# A helical minibinder against the chaperone SecB

The target was SecB, a protein-export chaperone, from an unclassified Mesotoga; the sequence used may be one domain of the protein.

Target: MKPKIAGFQLVSHTIRSLSFEIRGELKEVSLKPDLDLIPKYEIRRKDERLSGELCLDISYNLKSGKKIIIAFKAIITGLFVSTRNMQEEEFERFIKYSGTPMLIQMARGLLISISAEAGLTPPIIIPMINSTTCFEEK

Starting binder: SNLYFYILVIMVFSDLLKKAKTKKERKETYEIRTPAFYQVAYNFEASGDKEMAEEVLKYLEDQQ

The site combined a helical surface of the target, running from E90 to R108, with the neighbouring stretch from I125 to T132 and strand residue F8. The 64-residue binder began with helix 1 laid across the target's Y97, P101 and I125–T132, and helix 2 against its F8, F94, S98 and M102.

All structures and outcomes here were computed, and none was checked by experiment. Each step made replacements in the template, meaning the best design so far, and was judged against it.

## Helix 1 and its helix 2 neighbours

Step 1 combined L8A and Q64F, and the model returned greatly impaired binding. The binder's L8 had packed against target P101 and I104, while Q64, at its tail, had no steady partner. The variant could not be placed with confidence. Alanine would have left space between the chains, a plausible cause, although Q64F was not tested separately.

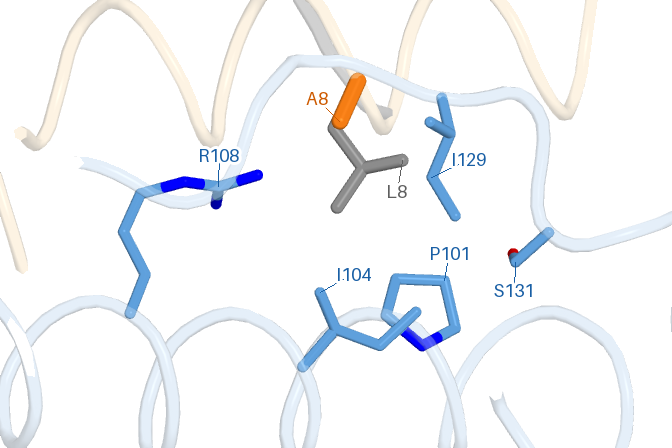
L8A overlaid on the earlier pose near target P101, I104 and R108, with the old side chain gray, the new one orange and target residues blue. Only one of the repeated predictions is pictured each time, with dashes for its possible hydrogen bonds; the text follows the consensus of the predictions, so the two can differ.

In step 2, F5Y, M11F and Q39E were predicted to bind more weakly than the template. Binder F5 had rested on target P101, M102 and Q105, M11 on target I129 and N130, and Q39 on target M102. The replacements brought a hydroxyl, a rigid ring and a charge to these contacts. With no reliable pose, their effects could not be separated.

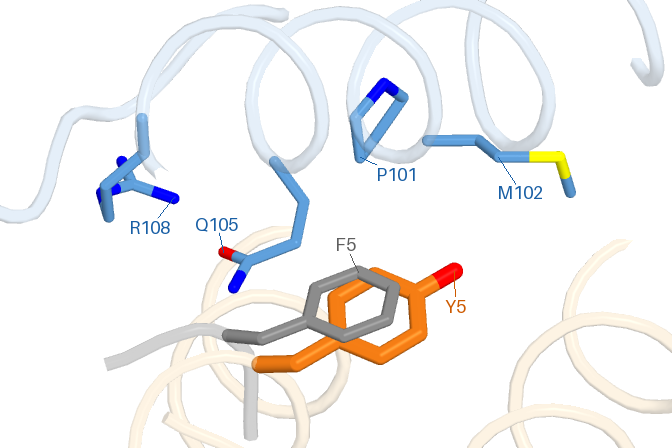
F5Y beside target P101, M102, Q105 and R108.

Step 3, with L8D, V12T and D15S, greatly improved predicted binding. Binder position 8 gave up its hydrophobic contact with target P101 and I104, and the aspartate instead formed a salt bridge with R108 and a hydrogen bond to the I129 backbone. Binder V12 had leaned on target T132; threonine packed against Y97 and S131 and hydrogen-bonded to the S131 backbone. Binder D15 had sat close to the like charge of target E136, and serine removed that pairing while hydrogen-bonding to N130 and T132.

Binder Y4 also reached target P127, and M11 lost target I129. This edge of the site apparently suited short polar side chains able to meet its backbone, though no one replacement could claim the gain. All three went into the template.

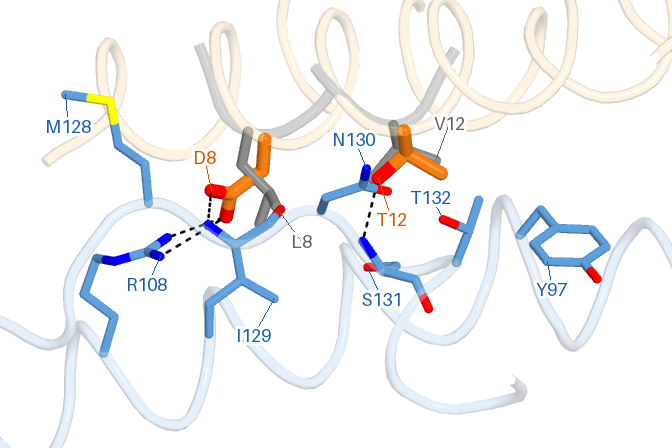
V12T and L8D among target Y97, R108 and M128–T132.

With L16Y and A36H in step 4, predicted binding fell steeply, and no dependable pose emerged. Binder L16 had packed against target Y97 and T132, and A36 against target S98. Both replacements were larger and more polar, and an imidazole may simply not have fitted where a methyl group met the target helix.

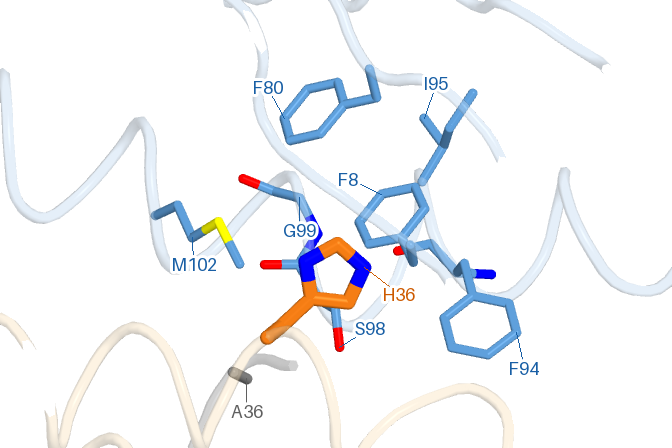
A36H superimposed on the earlier pose, near target F94, S98, G99 and M102.

Adding Y4Q and I7G in step 5 was expected to weaken binding. The binder's Y4 ring had covered target R108, I125, P127 and M128, whereas glutamine kept only R108 and M128. Glycine all but abandoned the contact of binder I7 with target M128, and it also tends to destabilize helices. A new hydrogen bond from binder Y38 to the target's K4 backbone apparently did not repay the lost packing.

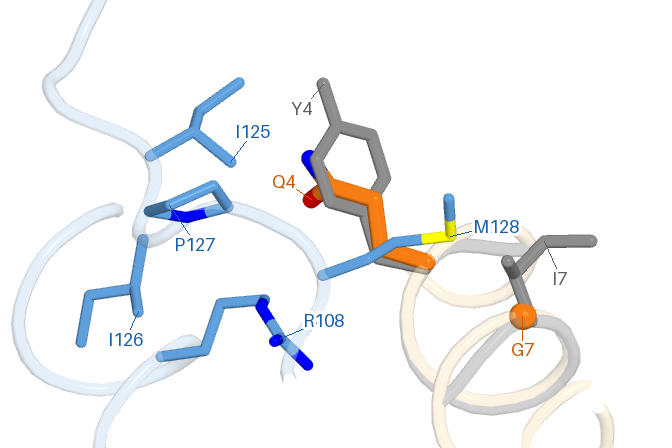
Y4Q and I7G against target R108 and I125–M128.

The computed effect of F5L, M11V and I32K in step 6 was a large drop in binding, with the binder's position left uncertain. Leucine and valine shrank the side chains that had met the target's P101–Q105 surface and N130, respectively. Binder I32 had packed against target R93 and F94, so lysine would have brought a positive charge near an arginine. Any of these could have contributed.

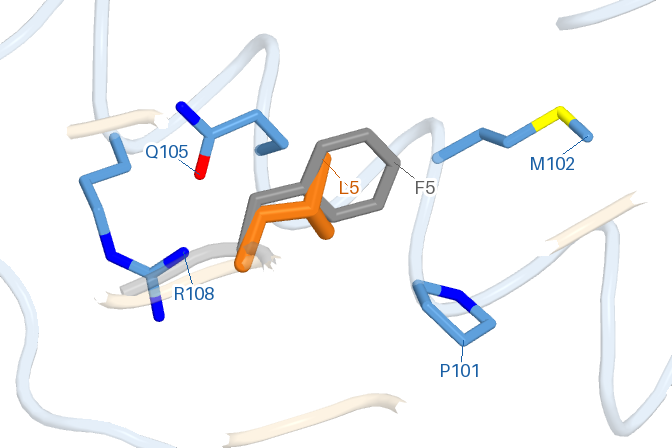
F5L laid onto the earlier pose beside target P101, M102, Q105 and R108.

## The target's N-terminus and the flanks of the site

For Y38N and Y42A in step 7, the model gave greatly improved binding. Binder Y38 had packed against target K4 and A6, and the smaller asparagine hydrogen-bonded to the K4 backbone instead. Position 42 had no steady target contact before or after. Elsewhere, binder K58 met target M1 and binder D8 packed against target I129. Removing the rings may have let the target's N-terminal segment settle closer, but neither replacement was isolated. Both were carried forward.

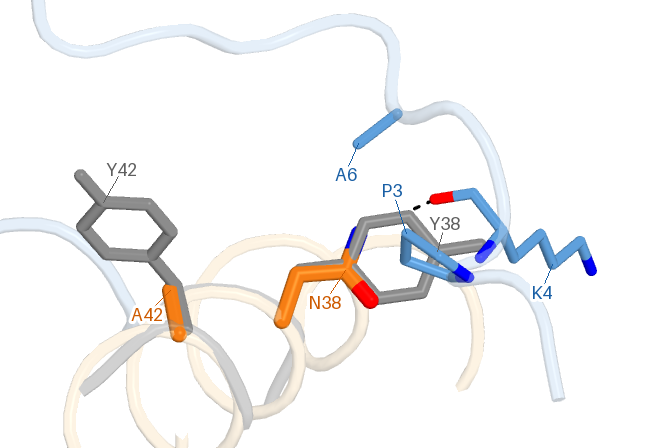
Y38N and Y42A with target P3, K4 and A6.

In step 8, S15R and E61S came out weaker than the template in the prediction. Binder S15, by then only grazing target N130 and T132, became an arginine that packed on T132 and formed a salt bridge with E136. Binder position 61 went from brushing target M1 to packing against it. Binder D8 and M11 also gained contacts with target M128 and N130, respectively, so the contacts did not explain the decline.

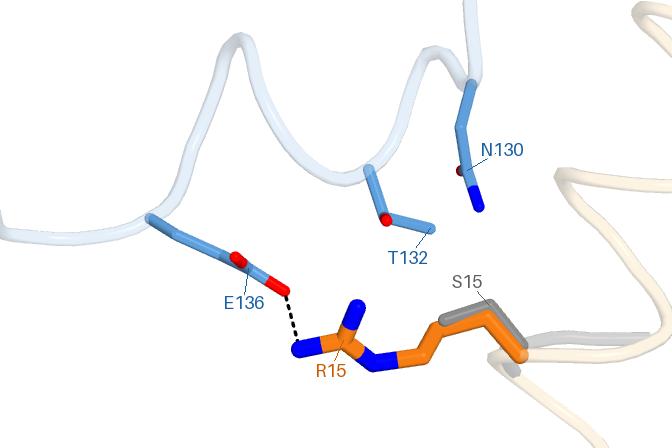
S15R near target N130, T132 and E136.

Step 9, P35S with A36F, sharply weakened predicted binding and gave no trustworthy pose. Binder P35 had nestled against target A6, F8 and F94, a nonpolar patch that serine would cover poorly. Phenylalanine put a ring at binder position 36, facing target S98, as histidine had in step 4. Both results fitted a shortage of room there, although each involved another replacement.

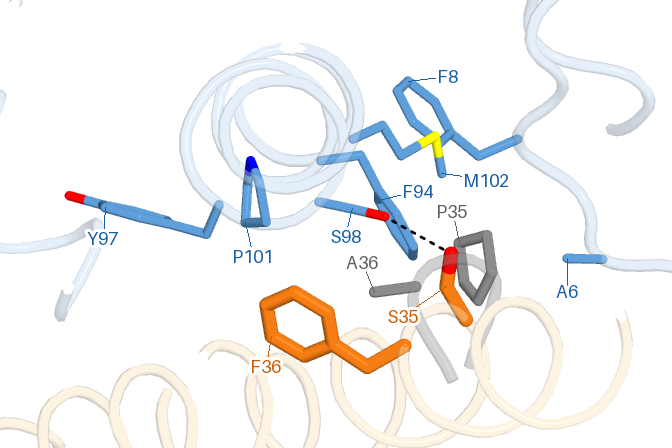
P35S and A36F overlaid on the earlier pose, with target A6, F8, F94 and S98.

With T12V and Q64E in step 10, predicted binding stayed about where it was. Valine at binder position 12 lost the hydrogen bond to the target's S131 backbone but kept Y97 and packed on T132. At the binder's tail, glutamate lost the hydrogen bond that Q64 had made to target K4. Neither bond seemed essential in this setting, and the template kept T12 and Q64.

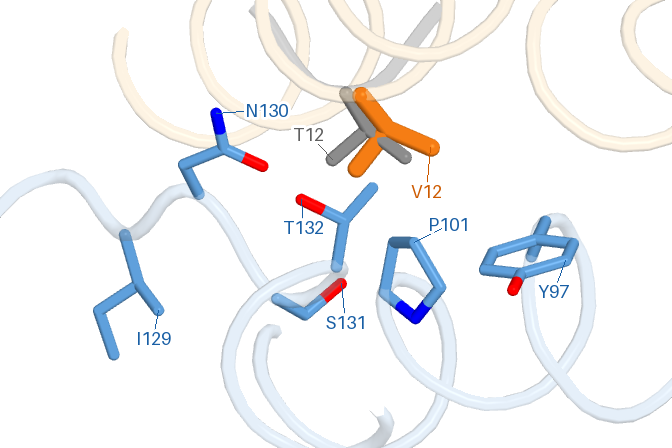
T12V among target Y97, P101 and I129–T132.

## Along the target's central helix and its borders

Introducing V9H, L16F and R33E in step 11 was predicted to make binding much weaker, and the model found no convincing placement. Binder V9 and R33 had made only glancing contact with target P101 and S98, respectively. Binder L16 had been seated against target Y97 and T132, and this was the second poor result involving a ring there. That suggested a preference for leucine's shape without excluding the other replacements.

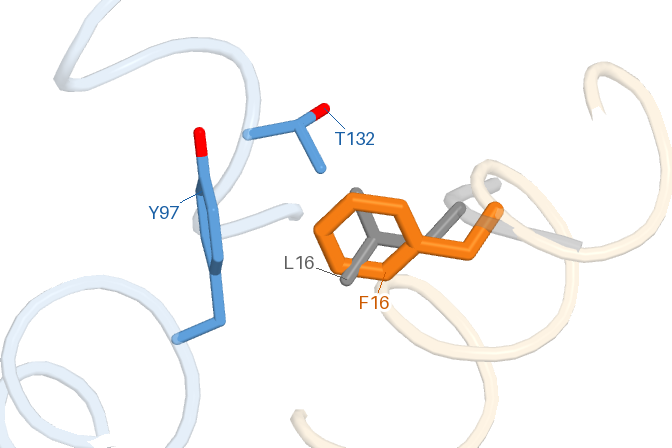
L16F next to target Y97 and T132.

In step 12, D8W and R33Y greatly reduced modelled binding, leaving the pose unresolved. Tryptophan could not keep the salt bridge between binder D8 and target R108, and it brought considerable bulk beside the target's I129 backbone. Tyrosine replaced an arginine that had scarcely reached target S98. Position 8 was the likelier cause, given how much it had been doing.

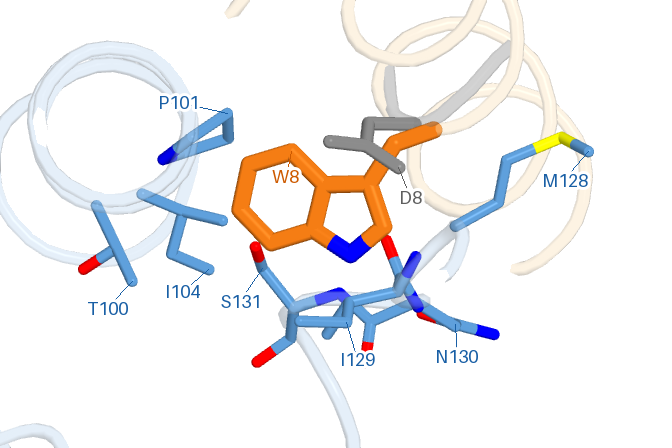
D8W superimposed on the earlier pose, near target P101, I104 and M128–S131.

The model returned essentially unaltered binding for R33E, N43Y and L57P in step 13. Binder E33 packed against target Y97, and Y43 turned a faint contact with target Q105 into packing. Proline, a poor fit for a helix, lost the hold of binder L57 on target M1 and P3. Binder K58 also left target M1, and binder I32 took up target Y97 as F13 released it.

Gains and losses may have cancelled, and the template was unchanged. The tolerance of R33E here made it an unlikely sole cause in step 11.

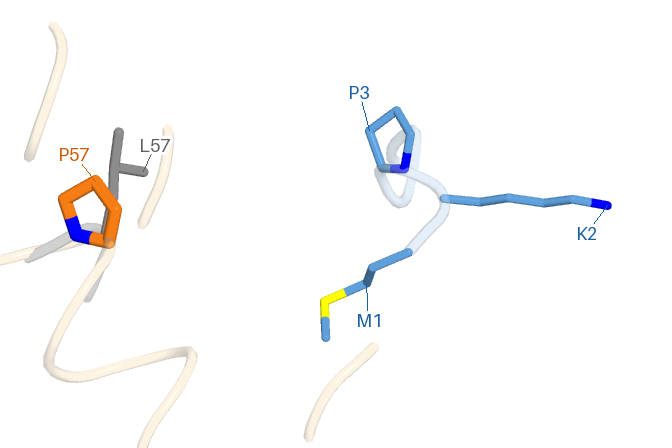
L57P beside target M1, K2 and P3.

Step 14 tested E31Y alone, and it was predicted to be far weaker than the template, with no secure pose. Binder E31 had formed a salt bridge with target R84, despite lying near the like charge of E90. Tyrosine removed both charge pairings and added bulk. The replacement itself was clearly responsible, but lost charge could not be distinguished from poor fit.

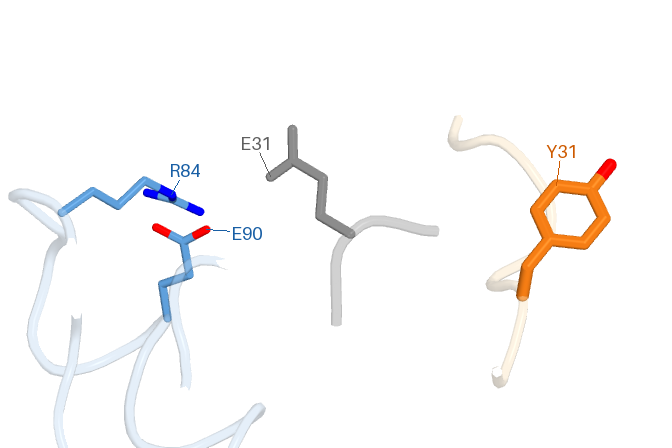
E31Y laid onto the earlier pose with target R84 and E90.

In step 15, F5Y and F13Y greatly weakened predicted binding. Binder Y5 kept the contacts with target P101, M102 and Q105. Binder Y13 still packed on target Y97, and added hydrogen bonds to the Y97 and S98 backbone and to the S98 side chain. These contacts did not account for the loss. Burying hydroxyls may have cost more than the bonds returned, and F5Y had also featured in the weaker variant of step 2.

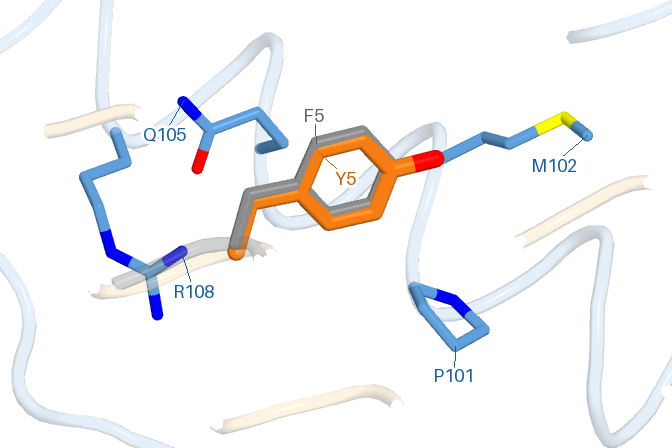
F5Y against target P101, M102, Q105 and R108.

With F13R alone in step 16, predicted binding dropped a long way and the pose became unreliable. Binder F13 had packed against target Y97, and arginine would have put a charge in that spot, not far from target R93. Taken with step 15, this suggested that position 13 was best kept nonpolar, perhaps partly for the binder's own packing.

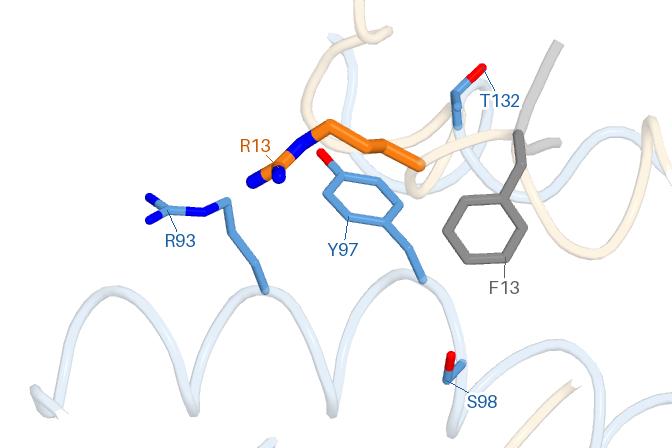
F13R overlaid on the earlier pose, near target R93, Y97 and S98.

Adding R33M in step 17 was expected to tighten binding. Where the binder's arginine had skimmed target S98, methionine packed against Y97. Binder I32 also reached target Y97, S15 packed on target T132, and Y30 met target K4. Binder F13 lost target Y97, and E31 lost its salt bridge with target R84, so that bridge alone probably did not explain step 14.

A flexible, nonpolar side chain seemed well suited to the target's aromatic ring. Glutamate had reached the same ring without a net gain, though alongside other replacements. R33M joined the template.

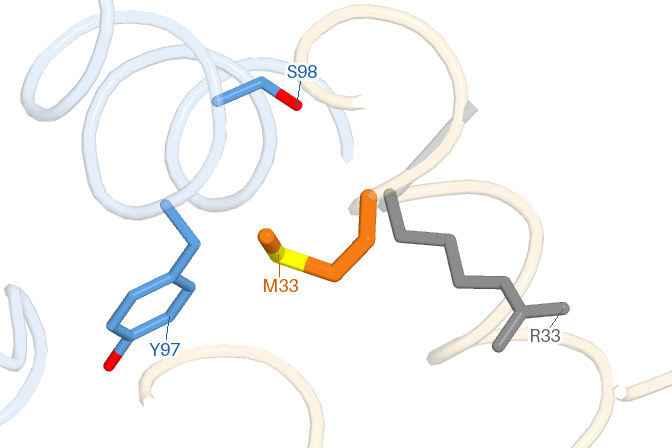
R33M with target Y97 and S98.

## Helix 1 against the target's N130–T132 turn

In step 18, T12V and S15D caused a large fall in computed binding, and the binder could not be confidently positioned. Valine removed the hydroxyl with which binder T12 could bond to the target's S131 backbone. Aspartate replaced the serine that had hydrogen-bonded to target N130, and probably restored the repulsion with target E136. Since T12V had been tolerated in step 10, suspicion fell on S15D or on the combination.

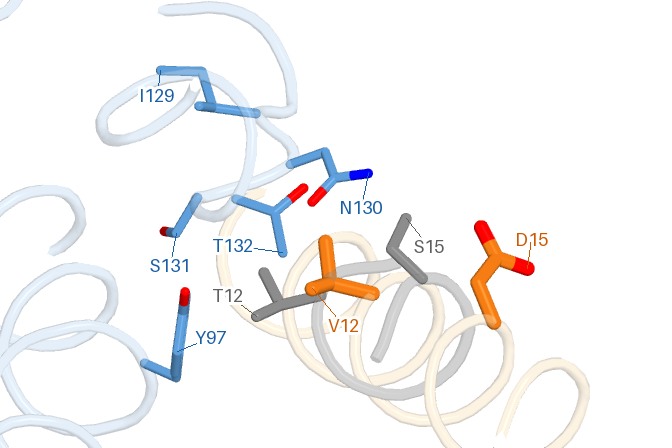
T12V and S15D superimposed on the earlier pose, with target Y97 and I129–T132.

For M11L in step 19, the model showed about the same binding. Leucine packed against target N130 as methionine had. Binder S15 gained a hydrogen bond to target T132, while binder D8 lost its packing on target I129. Either side chain apparently served, and M11 stayed.

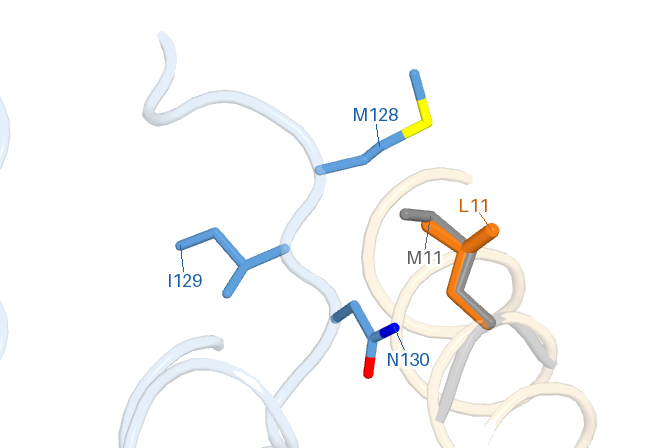
M11L beside target M128, I129 and N130.

## What the SecB surface asked of a binder

The best design came from step 17 and carried L8D, V12T, D15S, R33M, Y38N and Y42A. It had a confidently modelled interface and was predicted to bind far better than the starting binder.

Final binder: SNLYFYIDVIMTFSSLLKKAKTKKERKETYEIMTPAFNQVAANFEASGDKEMAEEVLKYLEDQQ

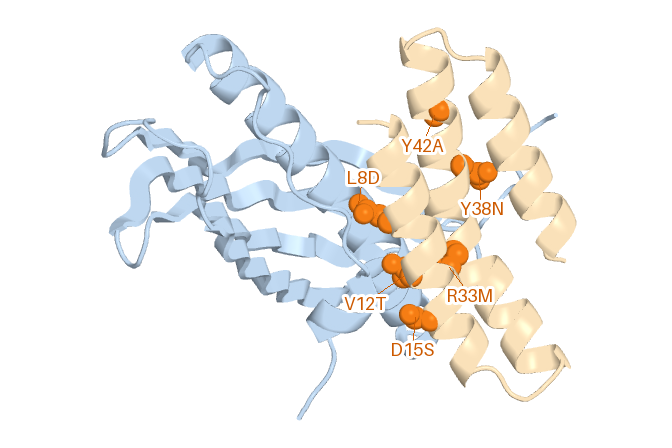
The final complex, with the target pale blue, the binder pale orange and the side chains that differ from the start as orange spheres.

The predictions favored a nonpolar centre with short polar side chains along one edge. On binder helix 1, that meant Y4 and I7 over the target's I125–M128 loop, F5 on target P101 and M102, and L16 against target Y97. Methionine or leucine served at binder position 11. Along the edge, they favored binder D8 paired with target R108 and the I129 backbone, threonine or possibly valine at 12, and a small neutral serine at 15.

On binder helix 2, they favored I32 and M33 around target Y97, P35 against target F8 and F94, and a small residue at 36, with E31 retained. Binder N38 and A42 were favored as a pair, with N38 meeting the target's N-terminal segment, which helix 3 also covered.

The changes to avoid, mostly inferred from grouped replacements, were rings at binder positions 8, 16, 31 and 36, tyrosine at 5, polar or charged groups at 13, either charge at 15, and trimming of 4 and 7. Extra hydrogen bonds or salt bridges did not by themselves ensure better predicted binding.